# Nanobody substitutions at an acylphosphatase interface

Target, acylphosphatase: MFRIHVMVSGDVQGVWFRISTQDKANELGLTGWVKNLFSNAVEIVAEGDMDNLALLAGWLQDGPPNATVDKISIEWEEKEESEFSSFEIHR

Starting binder, a nanobody (VHH): QVQLVESGGGSVQAGGSLRLSCAASGYAFSKFDMGWFRQAPGKEREGVAALNRRTGDTYYADSVKGRFTVSLDNAKNTVYLQMNSLKPEDTALYYCAAGIFTNDGSLRAKFYPYWGQGTQVTVSA

Folding the sequences together gives this model.
């Protein structure tokens, strides 16, 4: 299984980004979390199947309809076991 | 799912040219950035060239700048690596990769979850 660590910046706060990410992750059977950062960025950690993580990564390039994603970075790590049991929104 | 298949490798004399192709299928081709990596026997895999799909920007290792060109044909879902003025030191197994990278991470393998099987390039003196 894999983990991704994602940083998204742009007009990505106050546009339902976190709840939309949670909904997409749940649809794809992924676990992890999403949170807003002080720097007007959104940080995501997700774990699961590589192909489902790739689908989430592709969706994150655009985000929800009112978001504007200027930059995205995604680091991949192979994992033996999951750290998370659900996909949560962190404050 | 993403599948990447390289082709166009072979043997060539120093000074010659080759064009590698990477046929991509699945969701990632339209959404992912593309990179070329190489690995010579006994050496670590290194990034060679990359193309950011969102911006169209291209990136090259210093050792290949001015000699190699990465390009994209959206109609054929294919990424190319044009290799000119080949040197024996360019001999390696060449891999196509798909991922999402930052500007300064374009040649770092950790940003690329998907990899082809590789195509051999051999440059003789």
């Amino acid at each position: 299984m894999f983990r991704i660590h994602v940083m998204v910046s742009g007009d990505v706060q106050g546009v339902w980004f976190r709840i939309s990410t949670q909904d997409k992750a749940n649809e794809l059977g992924l676990t992890g979390w999403v949170k807003n950062l002080f720097s007007n960025a959104v940080e995501i950690v997700a774990e699961g199947d590589m192909d489902n993580l790739a689908l989430l990564a592709g969706w994150l390039q655009d985000g929800p309809p009112n978001a504007t994603v200027d930059k995205i970075s995604i680091e991949w790590e192979e994992k033996e076991e999951s750290e998370f049991s659900s996909f949560e929104i962190h404050r | 799912q993403v599948q990447l298949v390289e082709s166009g490798g072979g043997s060539v004399q120093a000074g010659g040219s080759l064009r590698l192709s990477c046929a991509a299928s699945g969701y990632a081709f339209s959404k992912f950035d593309m990179g070329w990596f190489r690995q010579a026997p006994g050496k670590e895999r290194e990034g060679v060239a990359a193309l950011n799909r969102r911006t169209g920007d291209t990136y090259y290792a210093d050792s290949v700048k001015g000699r190699f060109t990465v390009s994209l044909d959206n109609a054929k879902n294919t990424v190319y690596l044009q290799m000119n003025s080949l040197k024996p030191e360019d001999t390696a197994l060449y891999y196509c990769a798909a991922g999402i990278f930052t500007n300064d991470g374009s040649l770092r393998a950790k940003f690329y979850p998907y990899w082809g099987q590789g195509t051999q390039v051999t440059v003789s003196a």

The site comprised helical target residues between M50 and D62 and strand residues from V69 to W76. All structures and binding effects described here were predicted by computation, and none is an experimental finding. Positions are numbered sequentially along each chain, without an antibody numbering scheme.

Each variant was made from the baseline, the best binder so far. The starting design had no reliable pose on the target.

## The CDR loops across the site

The first variant changed P to G at position 113, in CDR3, where the proline had no assignable contacts. The substitution was predicted to be advantageous and entered the baseline. The binder now took a defined pose, with G113 grazing target M50 and W76. Such light contact suggests that glycine helped by freeing the loop's backbone.

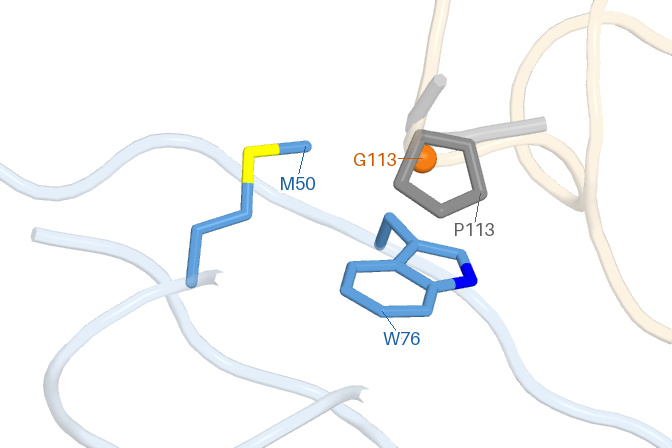
P to G at position 113 beside target M50 and W76, with the old side chain gray, the new residue orange and target residues blue. Dashes in these pictures mark polar contacts in a single prediction; the discussion ignores those that don't recur across predictions.

The next variant combined A to M at position 28, R to P at position 54 and F to H at position 111. Binder A28 had no lasting contact, R54 brushed target Q61 and I72, and F111 rested against target E75. Together they were predicted to be severely damaging. The pose became uncertain, and the cause could not be assigned to any one substitution.

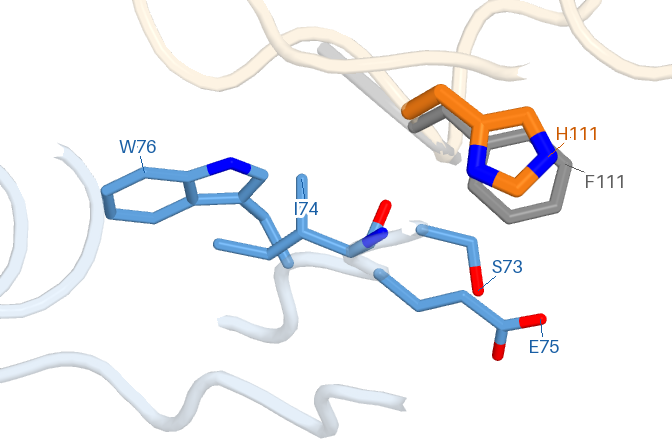
F to H at position 111, with target S73, I74, E75 and W76.

In CDR1, K to N at position 31 replaced a lysine that formed a salt bridge with target D62 and hydrogen-bonded through its backbone to target Q61. This was damaging in the prediction. No clear pose remained, probably because the shorter, neutral asparagine could not maintain the charge pair.

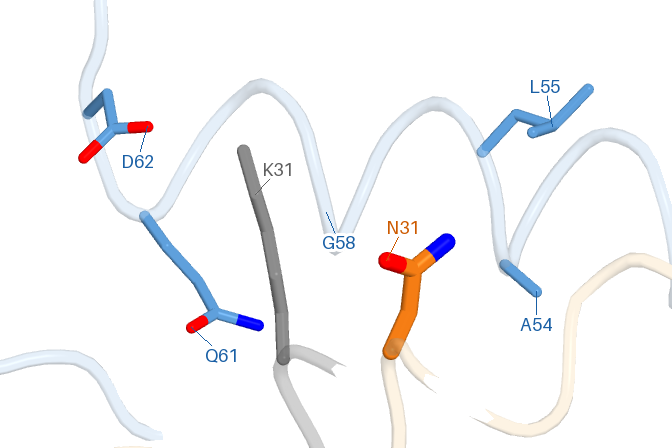
K to N at position 31, near target G58, Q61 and D62.

F to A at position 101 removed a ring from a residue that only skimmed target I72. The change was predicted to be tolerated, with no clear gain, and was not kept. A101 still skimmed I72, and binder T102 settled against target S73, so the ring apparently contributed little.

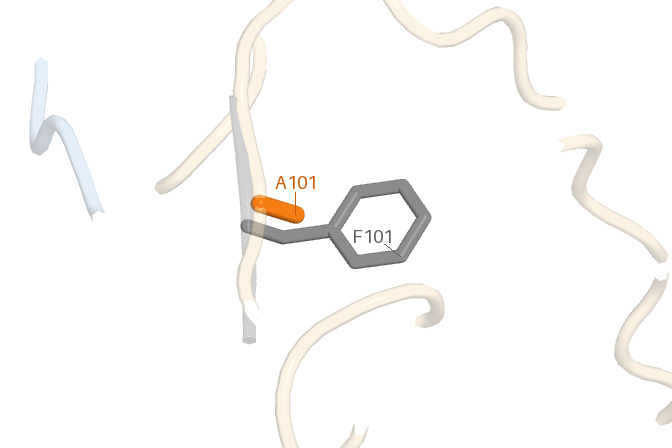
F to A at position 101, with no target residue close enough to draw.

R to Y at position 54 altered the CDR2 arginine lying lightly against target Q61 and I72. The predicted effect was severely damaging, and the binder could no longer be placed reliably. Arginine's sparse contacts did not explain so large a loss.

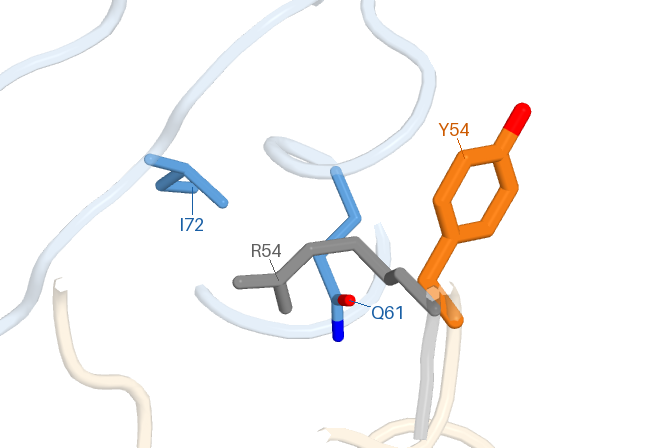
R to Y at position 54, laid onto the baseline pose beside target Q61 and I72.

A CDR3 variant joined I to V at position 100, T to S at position 102 and G to P at position 113. Binder I100 nestled among target A57, Q61, I72 and I74, sharing a backbone hydrogen bond with I74. Binder T102 grazed target I72 and S73, as G113 did target M50 and W76. The combination was predicted to be damaging and gave no settled pose. Restoring proline plausibly contributed, given the first variant, but the other effects were not isolated.

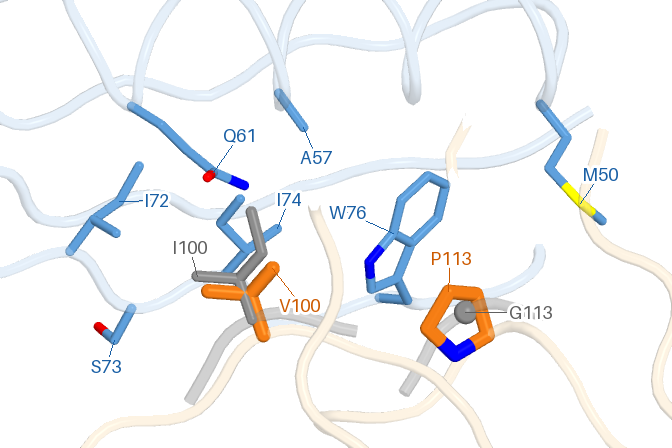
I to V at position 100 and G to P at position 113, with target M50, A57, Q61, I72, I74 and W76.

## Around target A54 and A57

Y to N at position 114 replaced a tyrosine that lay against target M50 and A54 and hydrogen-bonded to target D51 and the M50 backbone. Modelling rated it highly damaging. The pose was lost, likely because a small polar side chain could not cover the nonpolar surface under the ring.

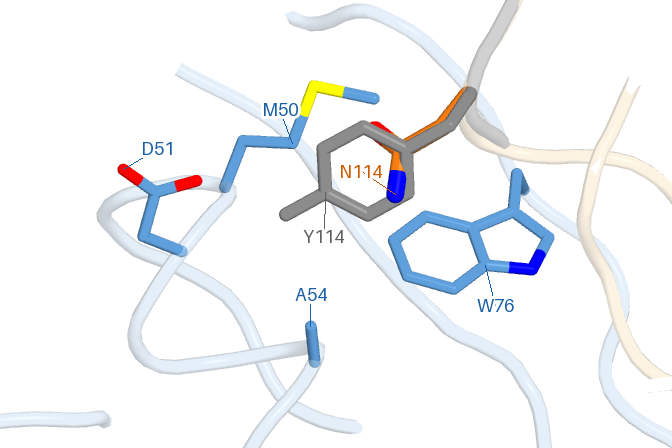
Y to N at position 114, laid onto the baseline pose with target M50, D51, A54 and W76.

F to Y at position 32 added a hydroxyl to a CDR1 ring resting on target A54. It was predicted to be severely damaging, leaving no dependable pose. The hydroxyl may have been buried without a hydrogen-bond partner.

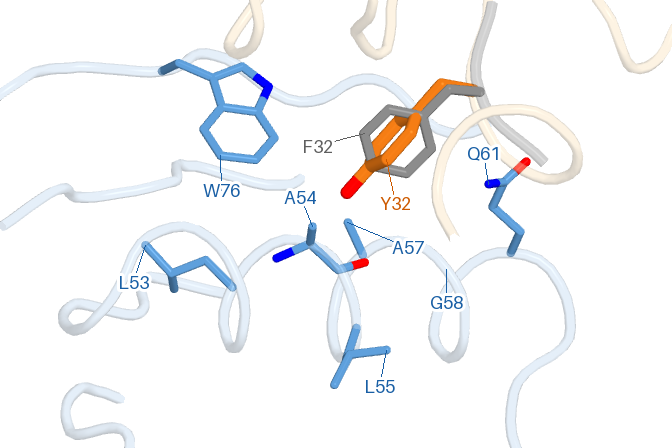
F to Y at position 32, laid onto the baseline pose near target A54, A57 and W76.

I to F at position 100 changed the residue seated among target A57, Q61, I72 and I74. A damaging effect was predicted, and the binder's placement became unclear. A broad, rigid ring perhaps fitted poorly between helix and strand.

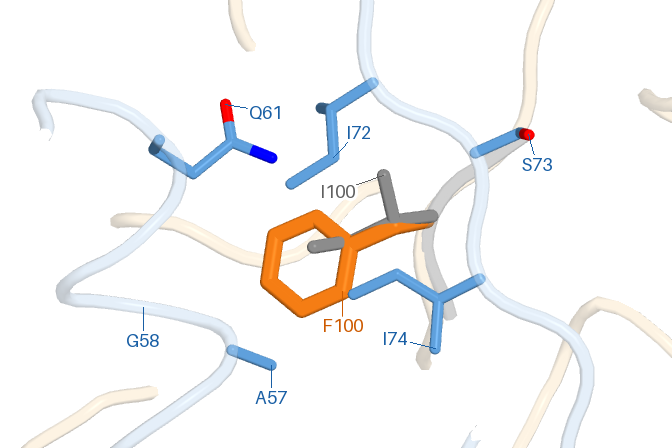
I to F at position 100, among target A57, Q61, I72 and I74.

## The strand at target E75 and W76

F to E at position 111 replaced the ring lying against target E75. This substitution was predicted to be strongly damaging. No convincing pose emerged, plausibly because glutamate both removed the ring's packing and set one negative charge beside another.

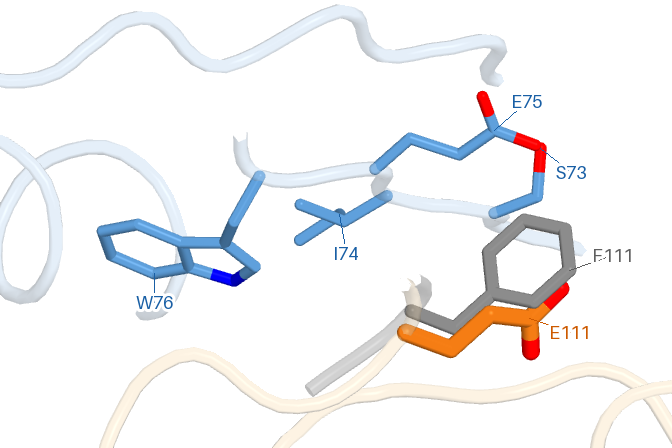
F to E at position 111, beside target S73 through W76.

K to S at position 110 shortened a residue that lay along target E75, formed a salt bridge with it and shared a backbone hydrogen bond with target W76. Predicted binding was about unchanged, so the substitution was tolerated but not adopted. Serine kept the backbone bond, while binder R108 formed a salt bridge with E75 that may have compensated.

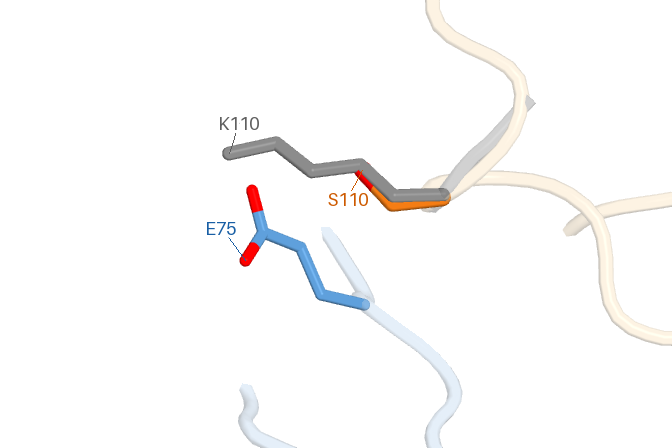
K to S at position 110, with target E75.

G to L at position 99 added a side chain where glycine just reached target W76. The variant came out as severely damaging in the model and lacked a defined pose. There was probably too little room for leucine.

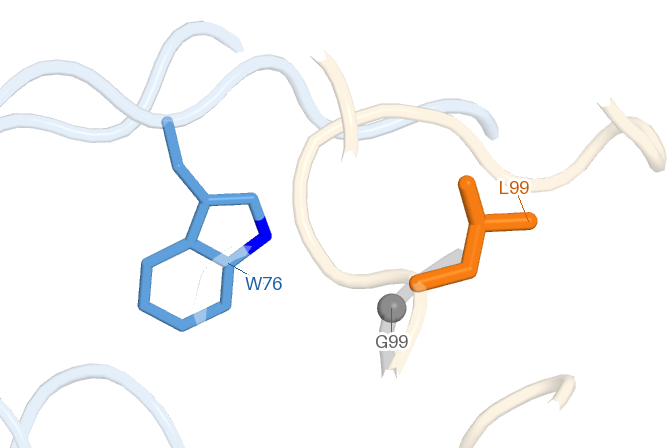
G to L at position 99, laid onto the baseline pose beside target W76.

K to R at position 110 exchanged the lysine engaging target E75 and W76 for another positive residue. It was predicted to be tolerated, without clear benefit, and the baseline kept lysine. Arginine retained the E75 packing and W76 backbone bond but not the salt bridge. Both variants here suggested that this position's salt bridge was dispensable.

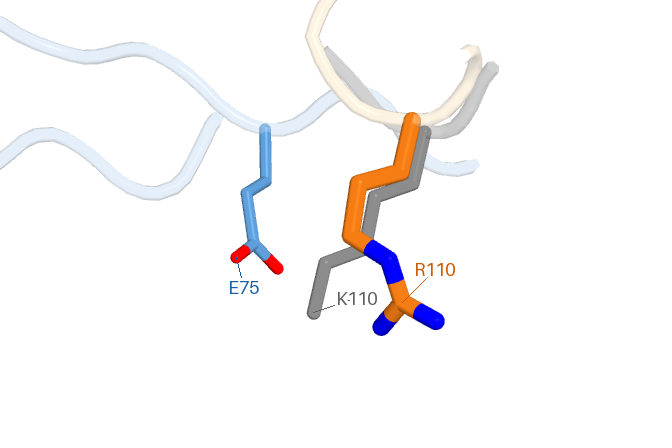
K to R at position 110, with target E75.

## Between the target helix and strand

Y to F at position 114 removed the hydroxyl from the tyrosine that covered target M50 and A54 and hydrogen-bonded to target D51 and the M50 backbone. Predicted to be advantageous, it was carried forward. F114 lost those hydrogen bonds but pressed against target M50, A54 and W76, and binder Y27 gained contact with target A54. Taken with the asparagine result, this implied that the ring's nonpolar packing mattered more than the polar bonds.

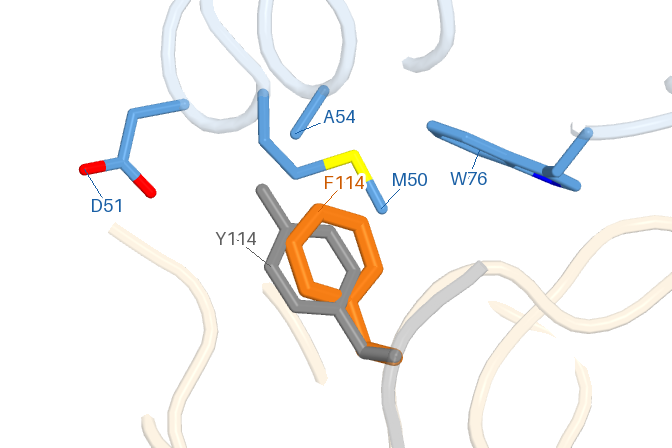
Y to F at position 114, among target M50, D51, A54 and W76.

Another variant combined F to W at position 32, I to M at position 100 and Y to F at position 112. Binder F32 had rested on target A54, I100 had sat among target A57, Q61, I72 and I74, and Y112 had grazed target W76. The set was predicted to be advantageous and became the baseline.

W32 reached target A54, A57 and W76, M100 preserved isoleucine's contacts and backbone bond, and F112 remained marginal. Binder T102 gained packing against target K71, while binder Y27 left target A54. Tryptophan's wider coverage was a plausible contributor, though no substitution was tested alone.

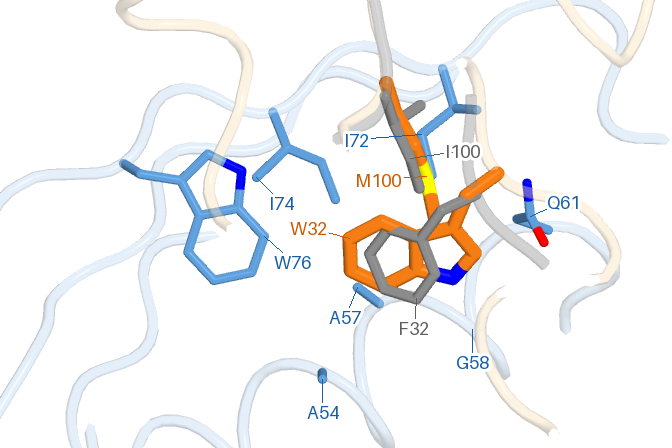
I to M at position 100 and F to W at position 32, with target A54, A57, Q61, I72, I74 and W76.

## CDR2 and the middle of CDR3

R to F at position 54 replaced an arginine that, in this baseline, lay against target V69 and hydrogen-bonded to the backbone of target Q61 and V69. The effect was predicted to be severely damaging, with no reliable pose. Like tyrosine and proline, phenylalanine lacks arginine's long, flexible set of hydrogen-bond donors, which this spot seemed to need.

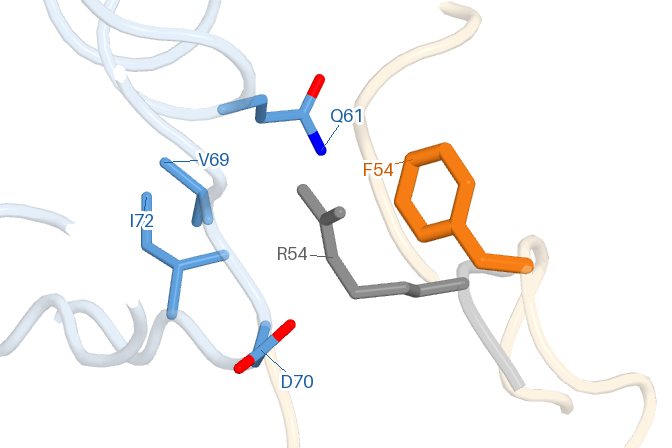
R to F at position 54, laid onto the baseline pose with target Q61, V69, D70 and I72.

G to D at position 105 changed a residue with no persistent target contact. It was tolerated in the prediction, making little difference, and was not retained. Aspartate also made no steady contact, which probably explained the indifference. Elsewhere, binder F111 gained packing against target I74, and binder Y27 lost it against target L55.

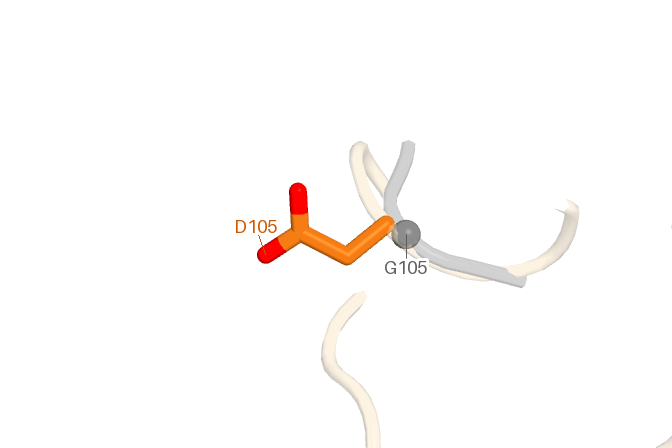
G to D at position 105, with no target residue near enough to show.

## The whole interface

The best design carried F to W at position 32, I to M at position 100, Y to F at position 112, P to G at position 113 and Y to F at position 114. It was predicted to be far better than the start, with a confidently modelled interface.

Final binder: QVQLVESGGGSVQAGGSLRLSCAASGYAFSKWDMGWFRQAPGKEREGVAALNRRTGDTYYADSVKGRFTVSLDNAKNTVYLQMNSLKPEDTALYYCAAGMFTNDGSLRAKFFGFWGQGTQVTVSA

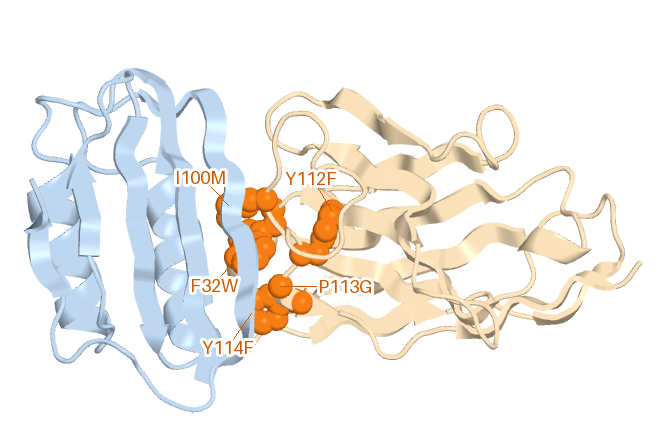
The final complex, with the target pale blue, the binder pale orange and side chains that differ from the start as orange spheres.

The predictions favored a largely nonpolar core: binder F114 and W32 over target M50, A54, A57 and W76, and methionine or isoleucine at position 100 between helix and strand. Binder positions 100 and 110 bonded to the strand's backbone, with F111 against target S73 and E75. Around this core, they favored binder K31 opposite target D62, binder R54 reaching the target backbone, and glycine at positions 99 and 113. Positions 101, 105 and 110 accepted the side chains tried.

The predictions disfavored tyrosine at binder position 32, asparagine at 31 or 114, aromatic rings at 54 or 100, leucine at 99, negative charge at 111 and proline at 113.